Side-chain changes in a minibinder against the FHA domain of FhaA

The site on Streptomyces FhaA, an FHA domain-containing protein, posed the problem of gripping a polar surface built mostly from loops. Charged groups that are well solvated in water lay beside small residues and exposed backbone, leaving little hydrophobic surface to bury. All structures and binding effects described here were computed, not measured.

Target sequence: MPSAPPPGRPGGYGYPQPAGGQQPPAAPAPGGRTRHWIEINGTRHQISHATLVLGRSTEADVRIDDPGVSRRHCEIRTGTPSTIQDLGSTNGIVVDGQHTTRATLRDGSRIVVGSTTVIYRQAEG

Starting binder: PPQTAYEIMQEVLDEWDDNGPNFELGRRRLEEFRRAGRISQAEFDEDVRKLEMVDELARRNRQ

The helical binder faced the target with its first and third helices. Each trial altered the best design so far, called the parent.

Trial 1 changed binder leucine 13 to tyrosine and valine 54 to leucine. Leu13 had rested against target Arg56 and Pro67, with a backbone hydrogen bond to Arg56, and Val54 against Pro67 and Gly68. Predicted affinity fell sharply. The variant could not be placed reliably, perhaps because either larger side chain crowded Pro67.

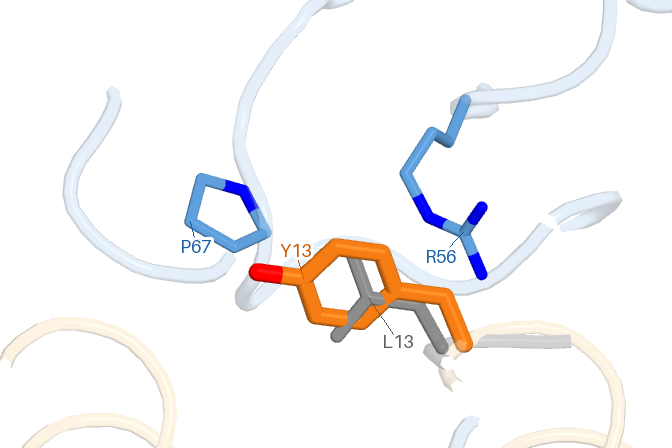
Leucine 13 to tyrosine, overlaid on the parent's pose near Arg56 and Pro67, with the old side chain gray, the new one orange and target residues blue. Dashes in these pictures mark polar contacts in a single prediction; the text goes by what most predictions agree on, which may be fewer bonds.

Trial 2 changed tryptophan 16 to threonine and aspartate 17 to histidine. Trp16 had touched target Thr90, while Asp17 had formed salt bridges with Arg56 and Arg71, contacted Ser70 and hydrogen-bonded to the Arg71 backbone. The variant ranked higher and became the parent. Thr16 made no lasting contact, but His17 lay against Thr90 and hydrogen-bonded to it and to the Pro67 backbone. A ring that both packs and bonds may have outweighed the lost salt bridges, although neither change was tested alone.

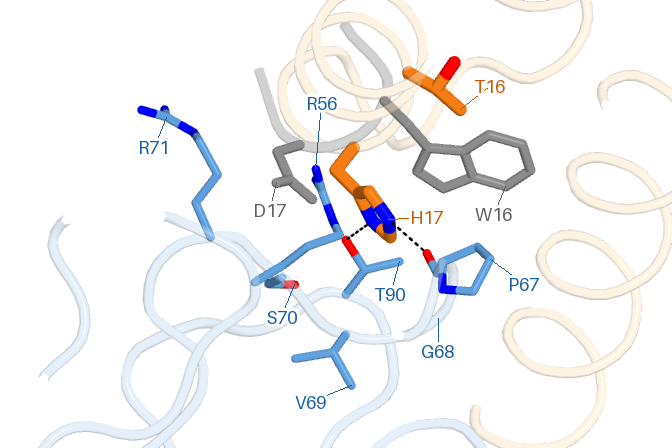
Tryptophan 16 to threonine and aspartate 17 to histidine, with target Arg56, Pro67, Arg71 and Thr90.

Trial 3 changed histidine 17 to alanine and proline 21 to isoleucine. Both had touched target Thr90, the proline from the loop after the first helix. The pair was predicted to be very harmful. No dependable binding mode emerged. Alanine cannot supply the histidine's hydrogen bonds, but a disturbed loop may also have contributed.

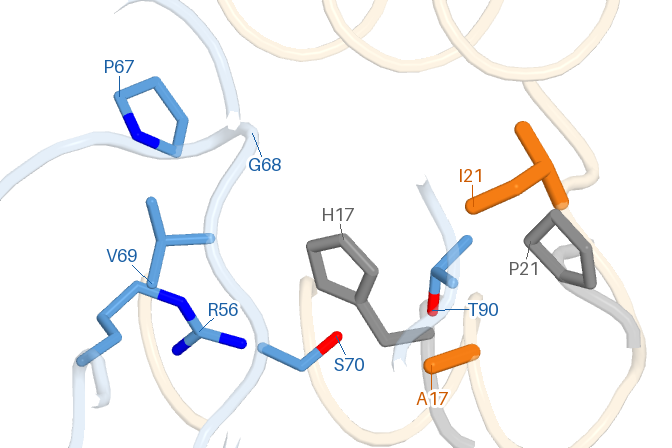
Histidine 17 to alanine and proline 21 to isoleucine, near target Pro67 and Thr90.

In trial 4, aspartate 18 went to glutamate and asparagine 61 to threonine. Asp18 had paired with target Arg71, and Asn61, late in the third helix, had bonded to the Asn91 backbone and touched His99. The modelled interaction got much weaker, and the binder's position was uncertain. Both changes kept polarity but altered reach, which might have misaligned either contact.

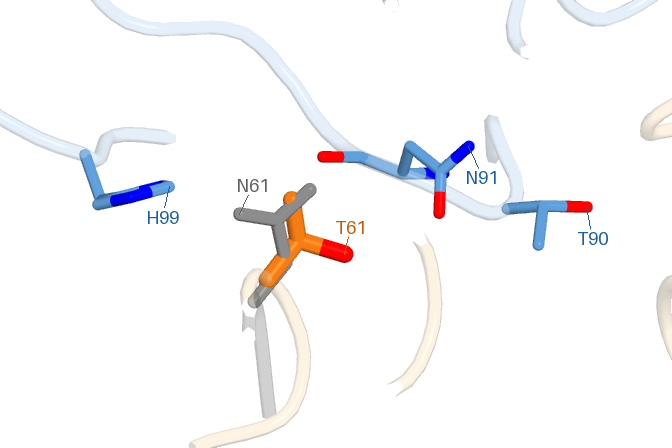
Asparagine 61 to threonine, overlaid on the parent's pose beside target Thr90, Asn91 and His99.

Trial 5 changed only valine 54 to threonine, where the valine covered target Pro67 and Gly68. Predicted affinity fell. Thr54 kept the Pro67 contact but lost Gly68. Because the side chains are similar in shape, the likely cost was placing a hydroxyl where a methyl had suited the nonpolar patch.

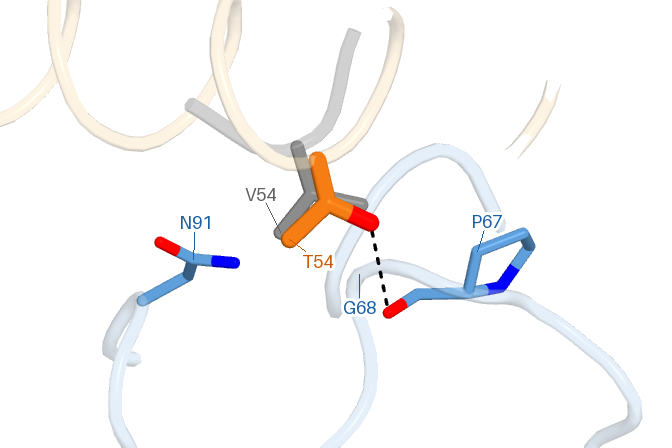
Valine 54 to threonine, with target Pro67, Gly68 and Asn91.

Trial 6 changed leucine 13 to alanine and valine 54 to isoleucine, altering hydrophobic residues that both met target Pro67. This variant ranked far lower and had no trustworthy pose. Alanine may have left a gap beside Arg56, or isoleucine may have been too bulky against Gly68.

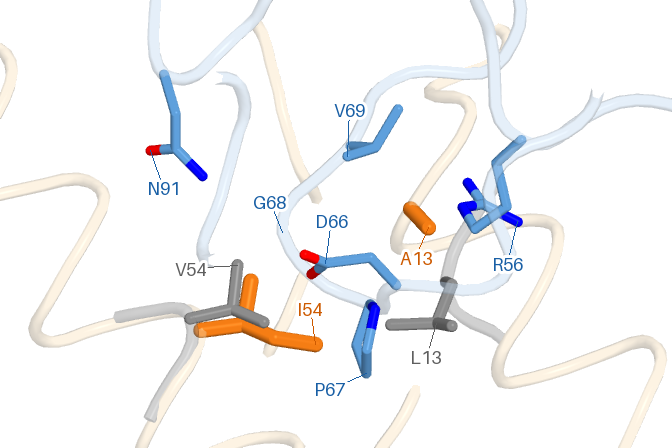
Leucine 13 to alanine and valine 54 to isoleucine, overlaid on the parent's pose near target Arg56, Pro67 and Gly68.

Trial 7 changed aspartate 18 to glutamine at the salt bridge with target Arg71. The change was predicted to diminish binding greatly, and no clear complex was obtained. Glutamine is both neutral and longer. Lost charge was a plausible cause, but length could also have mattered, since the earlier glutamate variant fared poorly too.

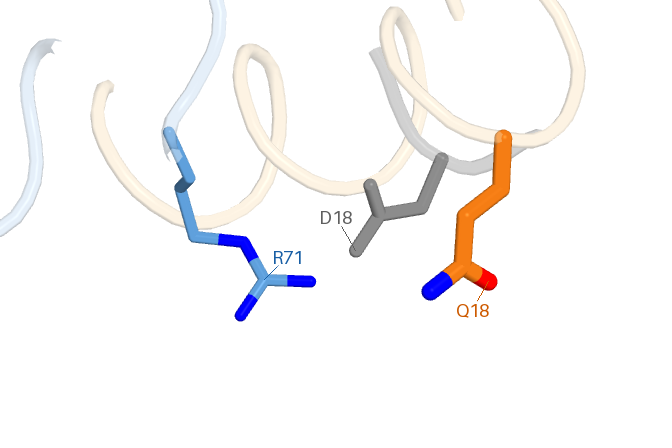
Aspartate 18 to glutamine, overlaid on the parent's pose beside target Arg71.

Trial 8 changed histidine 17 to glutamine, replacing the ring that bonded to target Thr90 and the Pro67 backbone. Predicted affinity dropped steeply. Gln17 touched only Ser70 and retained neither bond. Polarity alone was apparently insufficient, suggesting that the rigid imidazole held its bonding atoms where this loop could use them.

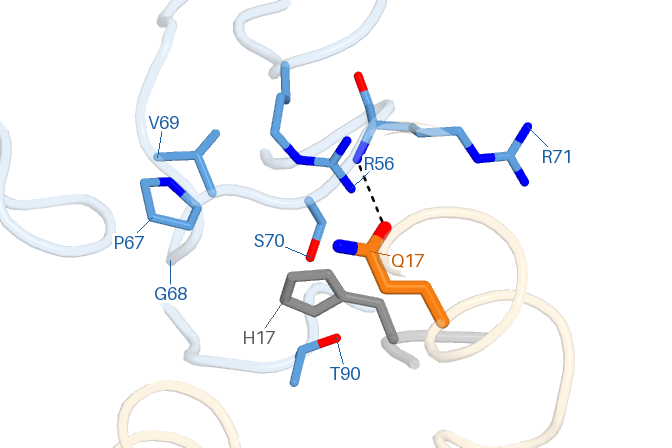
Histidine 17 to glutamine, with target Pro67, Ser70 and Thr90.

Trial 9 changed histidine 17 to aspartate and aspartate 55 to glutamate. His17 had linked target Pro67 and Thr90, whereas Asp55 in the third helix had no regular target contact. The modelled interaction weakened greatly, leaving the pose unresolved. Losing the histidine was the likelier cause, but it was not a full explanation, because the starting design had docked with Asp17 alongside Trp16 and Asp55.

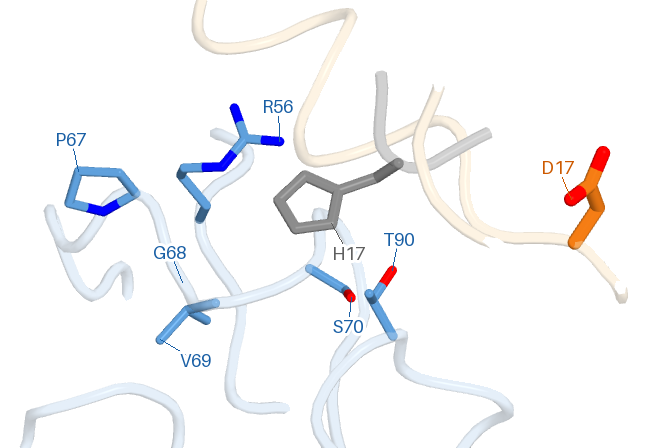
Histidine 17 to aspartate, overlaid on the parent's pose near target Arg56, Pro67 and Thr90.

Trial 10 combined tyrosine 6 to tryptophan with aspartate 18 to glutamate. Tyr6, early in the first helix, had touched and hydrogen-bonded to target Asp65, and Asp18 had engaged Arg71. The combination ranked far below the parent and could not be positioned with confidence. Tryptophan lacks the phenolic hydroxyl, although the longer acid, shared with trial 4, could equally have been responsible.

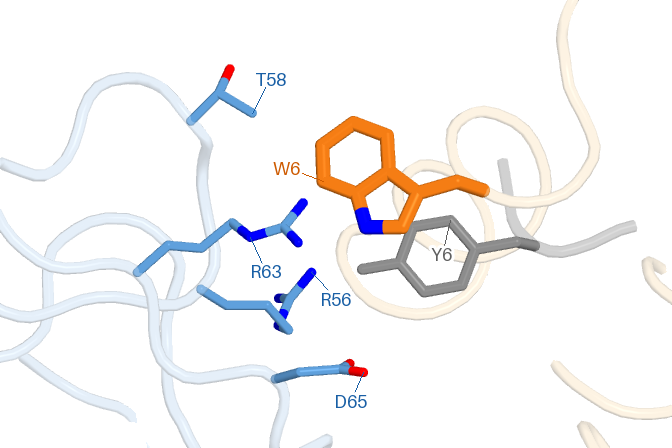
Tyrosine 6 to tryptophan, with target Arg56, Arg63 and Asp65.

Trial 11 changed leucine 13 to tyrosine and histidine 17 to phenylalanine, one helical turn apart. Leu13 had contacted target Arg56 and Pro67, and His17 had contacted Pro67 and Thr90. These changes were predicted to be strongly harmful, and docking was indeterminate. Phenylalanine keeps a ring without the hydrogen-bonding nitrogens, and tyrosine may have been too large.

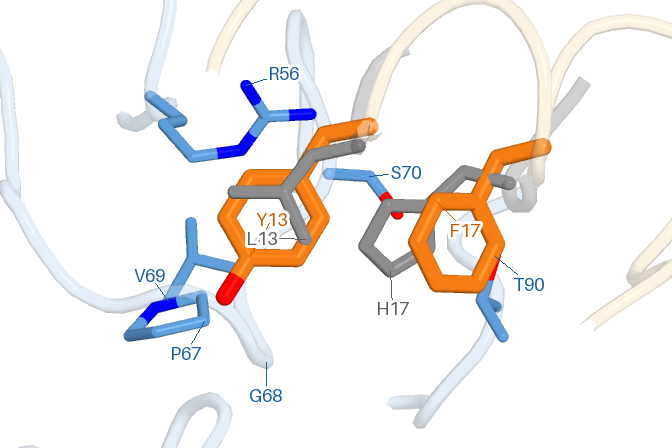
Leucine 13 to tyrosine and histidine 17 to phenylalanine, overlaid on the parent's pose near target Arg56, Pro67 and Thr90.

Trial 12 changed lysine 50 to leucine in the third helix, where the lysine lay against target Pro67. Predicted affinity fell by a wide margin, with no reliable pose. The lysine's modest contact did not explain so large an effect.

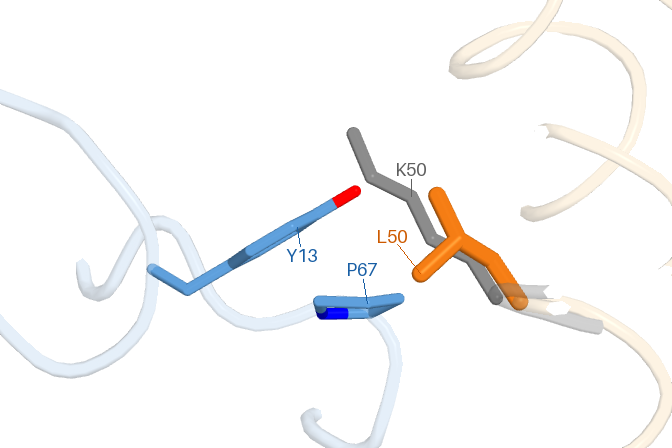
Lysine 50 to leucine, with target Tyr13 and Pro67.

Trial 13 changed leucine 57 to proline, at a third-helix position resting on target Gly114. The variant ranked lower. Pro57 still touched Gly114, and binder Val54 gained a backbone hydrogen bond to Asn91. However, Val54 left Gly68, Tyr6 lost its bond to Asp65, and Asn61 lost its bond to the Asn91 backbone. Proline, which lacks a backbone NH, probably distorted the helix and shifted the binder.

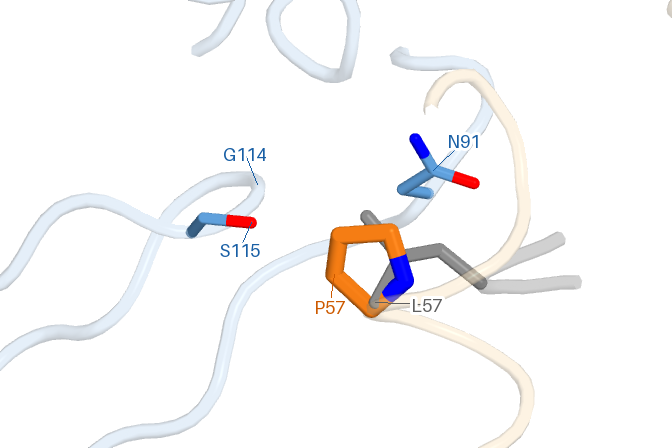
Leucine 57 to proline, with target Asn91, Gly114 and Ser115.

In trial 14, leucine 13 became phenylalanine and asparagine 61 became lysine. The leucine had adjoined target Arg56 and Pro67, and the asparagine had met His99 and the Asn91 backbone. The modelled interaction was much weaker, and no placement was convincing. An oversized ring or the loss of the short amide could have accounted for this.

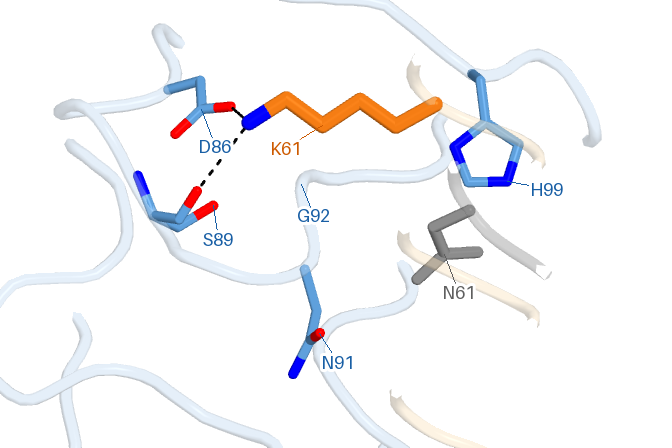
Asparagine 61 to lysine, with target Asp86, Asn91 and His99.

Trial 15 changed tyrosine 6 to glutamate and aspartate 14 to glutamate. Tyr6 had bonded to target Asp65, and Asp14 had formed salt bridges with Arg56 and Arg71. Together the changes were predicted to diminish binding severely. The binder had no well-defined position. Glu6 may have repelled Asp65, or Glu14 may have been too long to bridge the arginines.

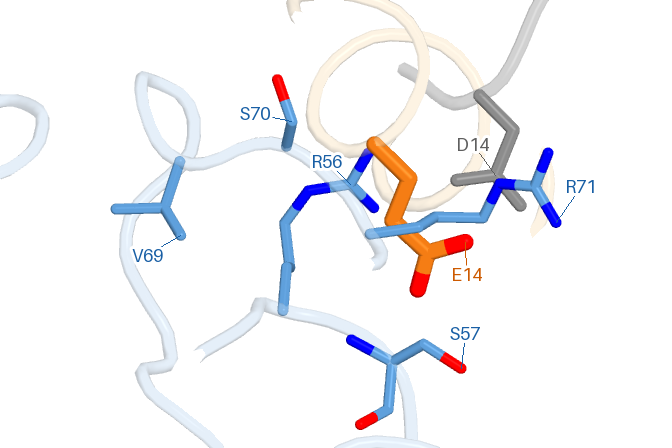
Aspartate 14 to glutamate, overlaid on the parent's pose near target Arg56 and Arg71.

Trial 16 changed alanine 58 to valine in the third helix, where the alanine's backbone hydrogen-bonded to target Asn91. Predicted affinity rose, and the change was kept. Val58 only grazed Thr90 and Asn91, and binder Asn61 lost contact with His99. Valine may have filled space beside the loop, but the contacts did not clearly explain the gain.

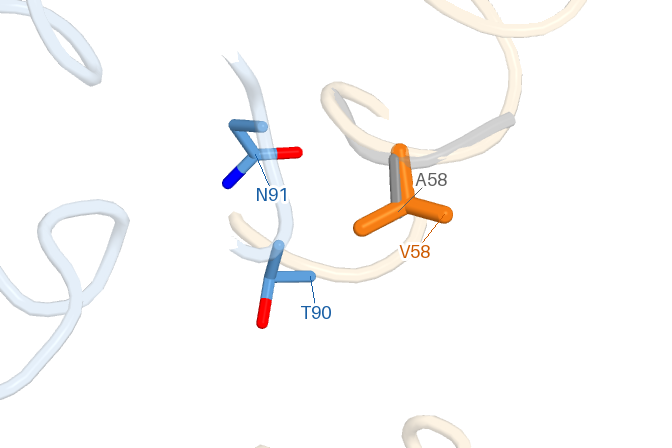
Alanine 58 to valine, with the earlier binder overlaid on the variant's pose near target Thr90 and Asn91.

The best design carried Thr16, His17 and Val58. It ranked far higher than the start, and its interface was predicted with confidence.

Final binder: PPQTAYEIMQEVLDETHDNGPNFELGRRRLEEFRRAGRISQAEFDEDVRKLEMVDELVRRNRQ

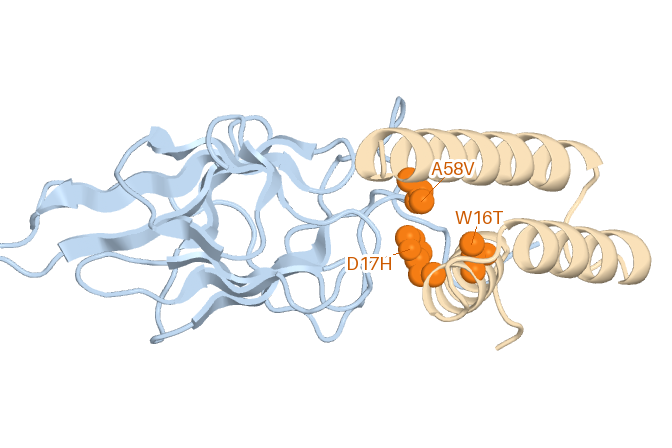
The final complex, with the target pale blue, the binder pale orange and side chains differing from the start as orange spheres.

Overall, the predictions favored a binder that matched the target's arginines with short acids, Asp14 at Arg56 and Arg71 and Asp18 at Arg71, and placed His17 between the Pro67 backbone and Thr90. They favored covering target Pro67 and Gly68 with Leu13, Val54 and the long chain of Lys50. At the edges, the best design set Tyr6 against target Arg63 and Asp65, Gln10 against Arg56, Pro21 against Thr90, Leu57 against Asn91 and Gly114, and Asn61 against Asn91, with valine preferred to alanine at position 58.

Single changes argued against glutamine at binder positions 17 or 18, a polar threonine at 54, leucine at 50 and proline at 57. Resizing residues 13 and 54, lengthening the aspartates and replacing Tyr6 or Asn61 were also disfavored, but only in paired changes, so their individual costs remained uncertain.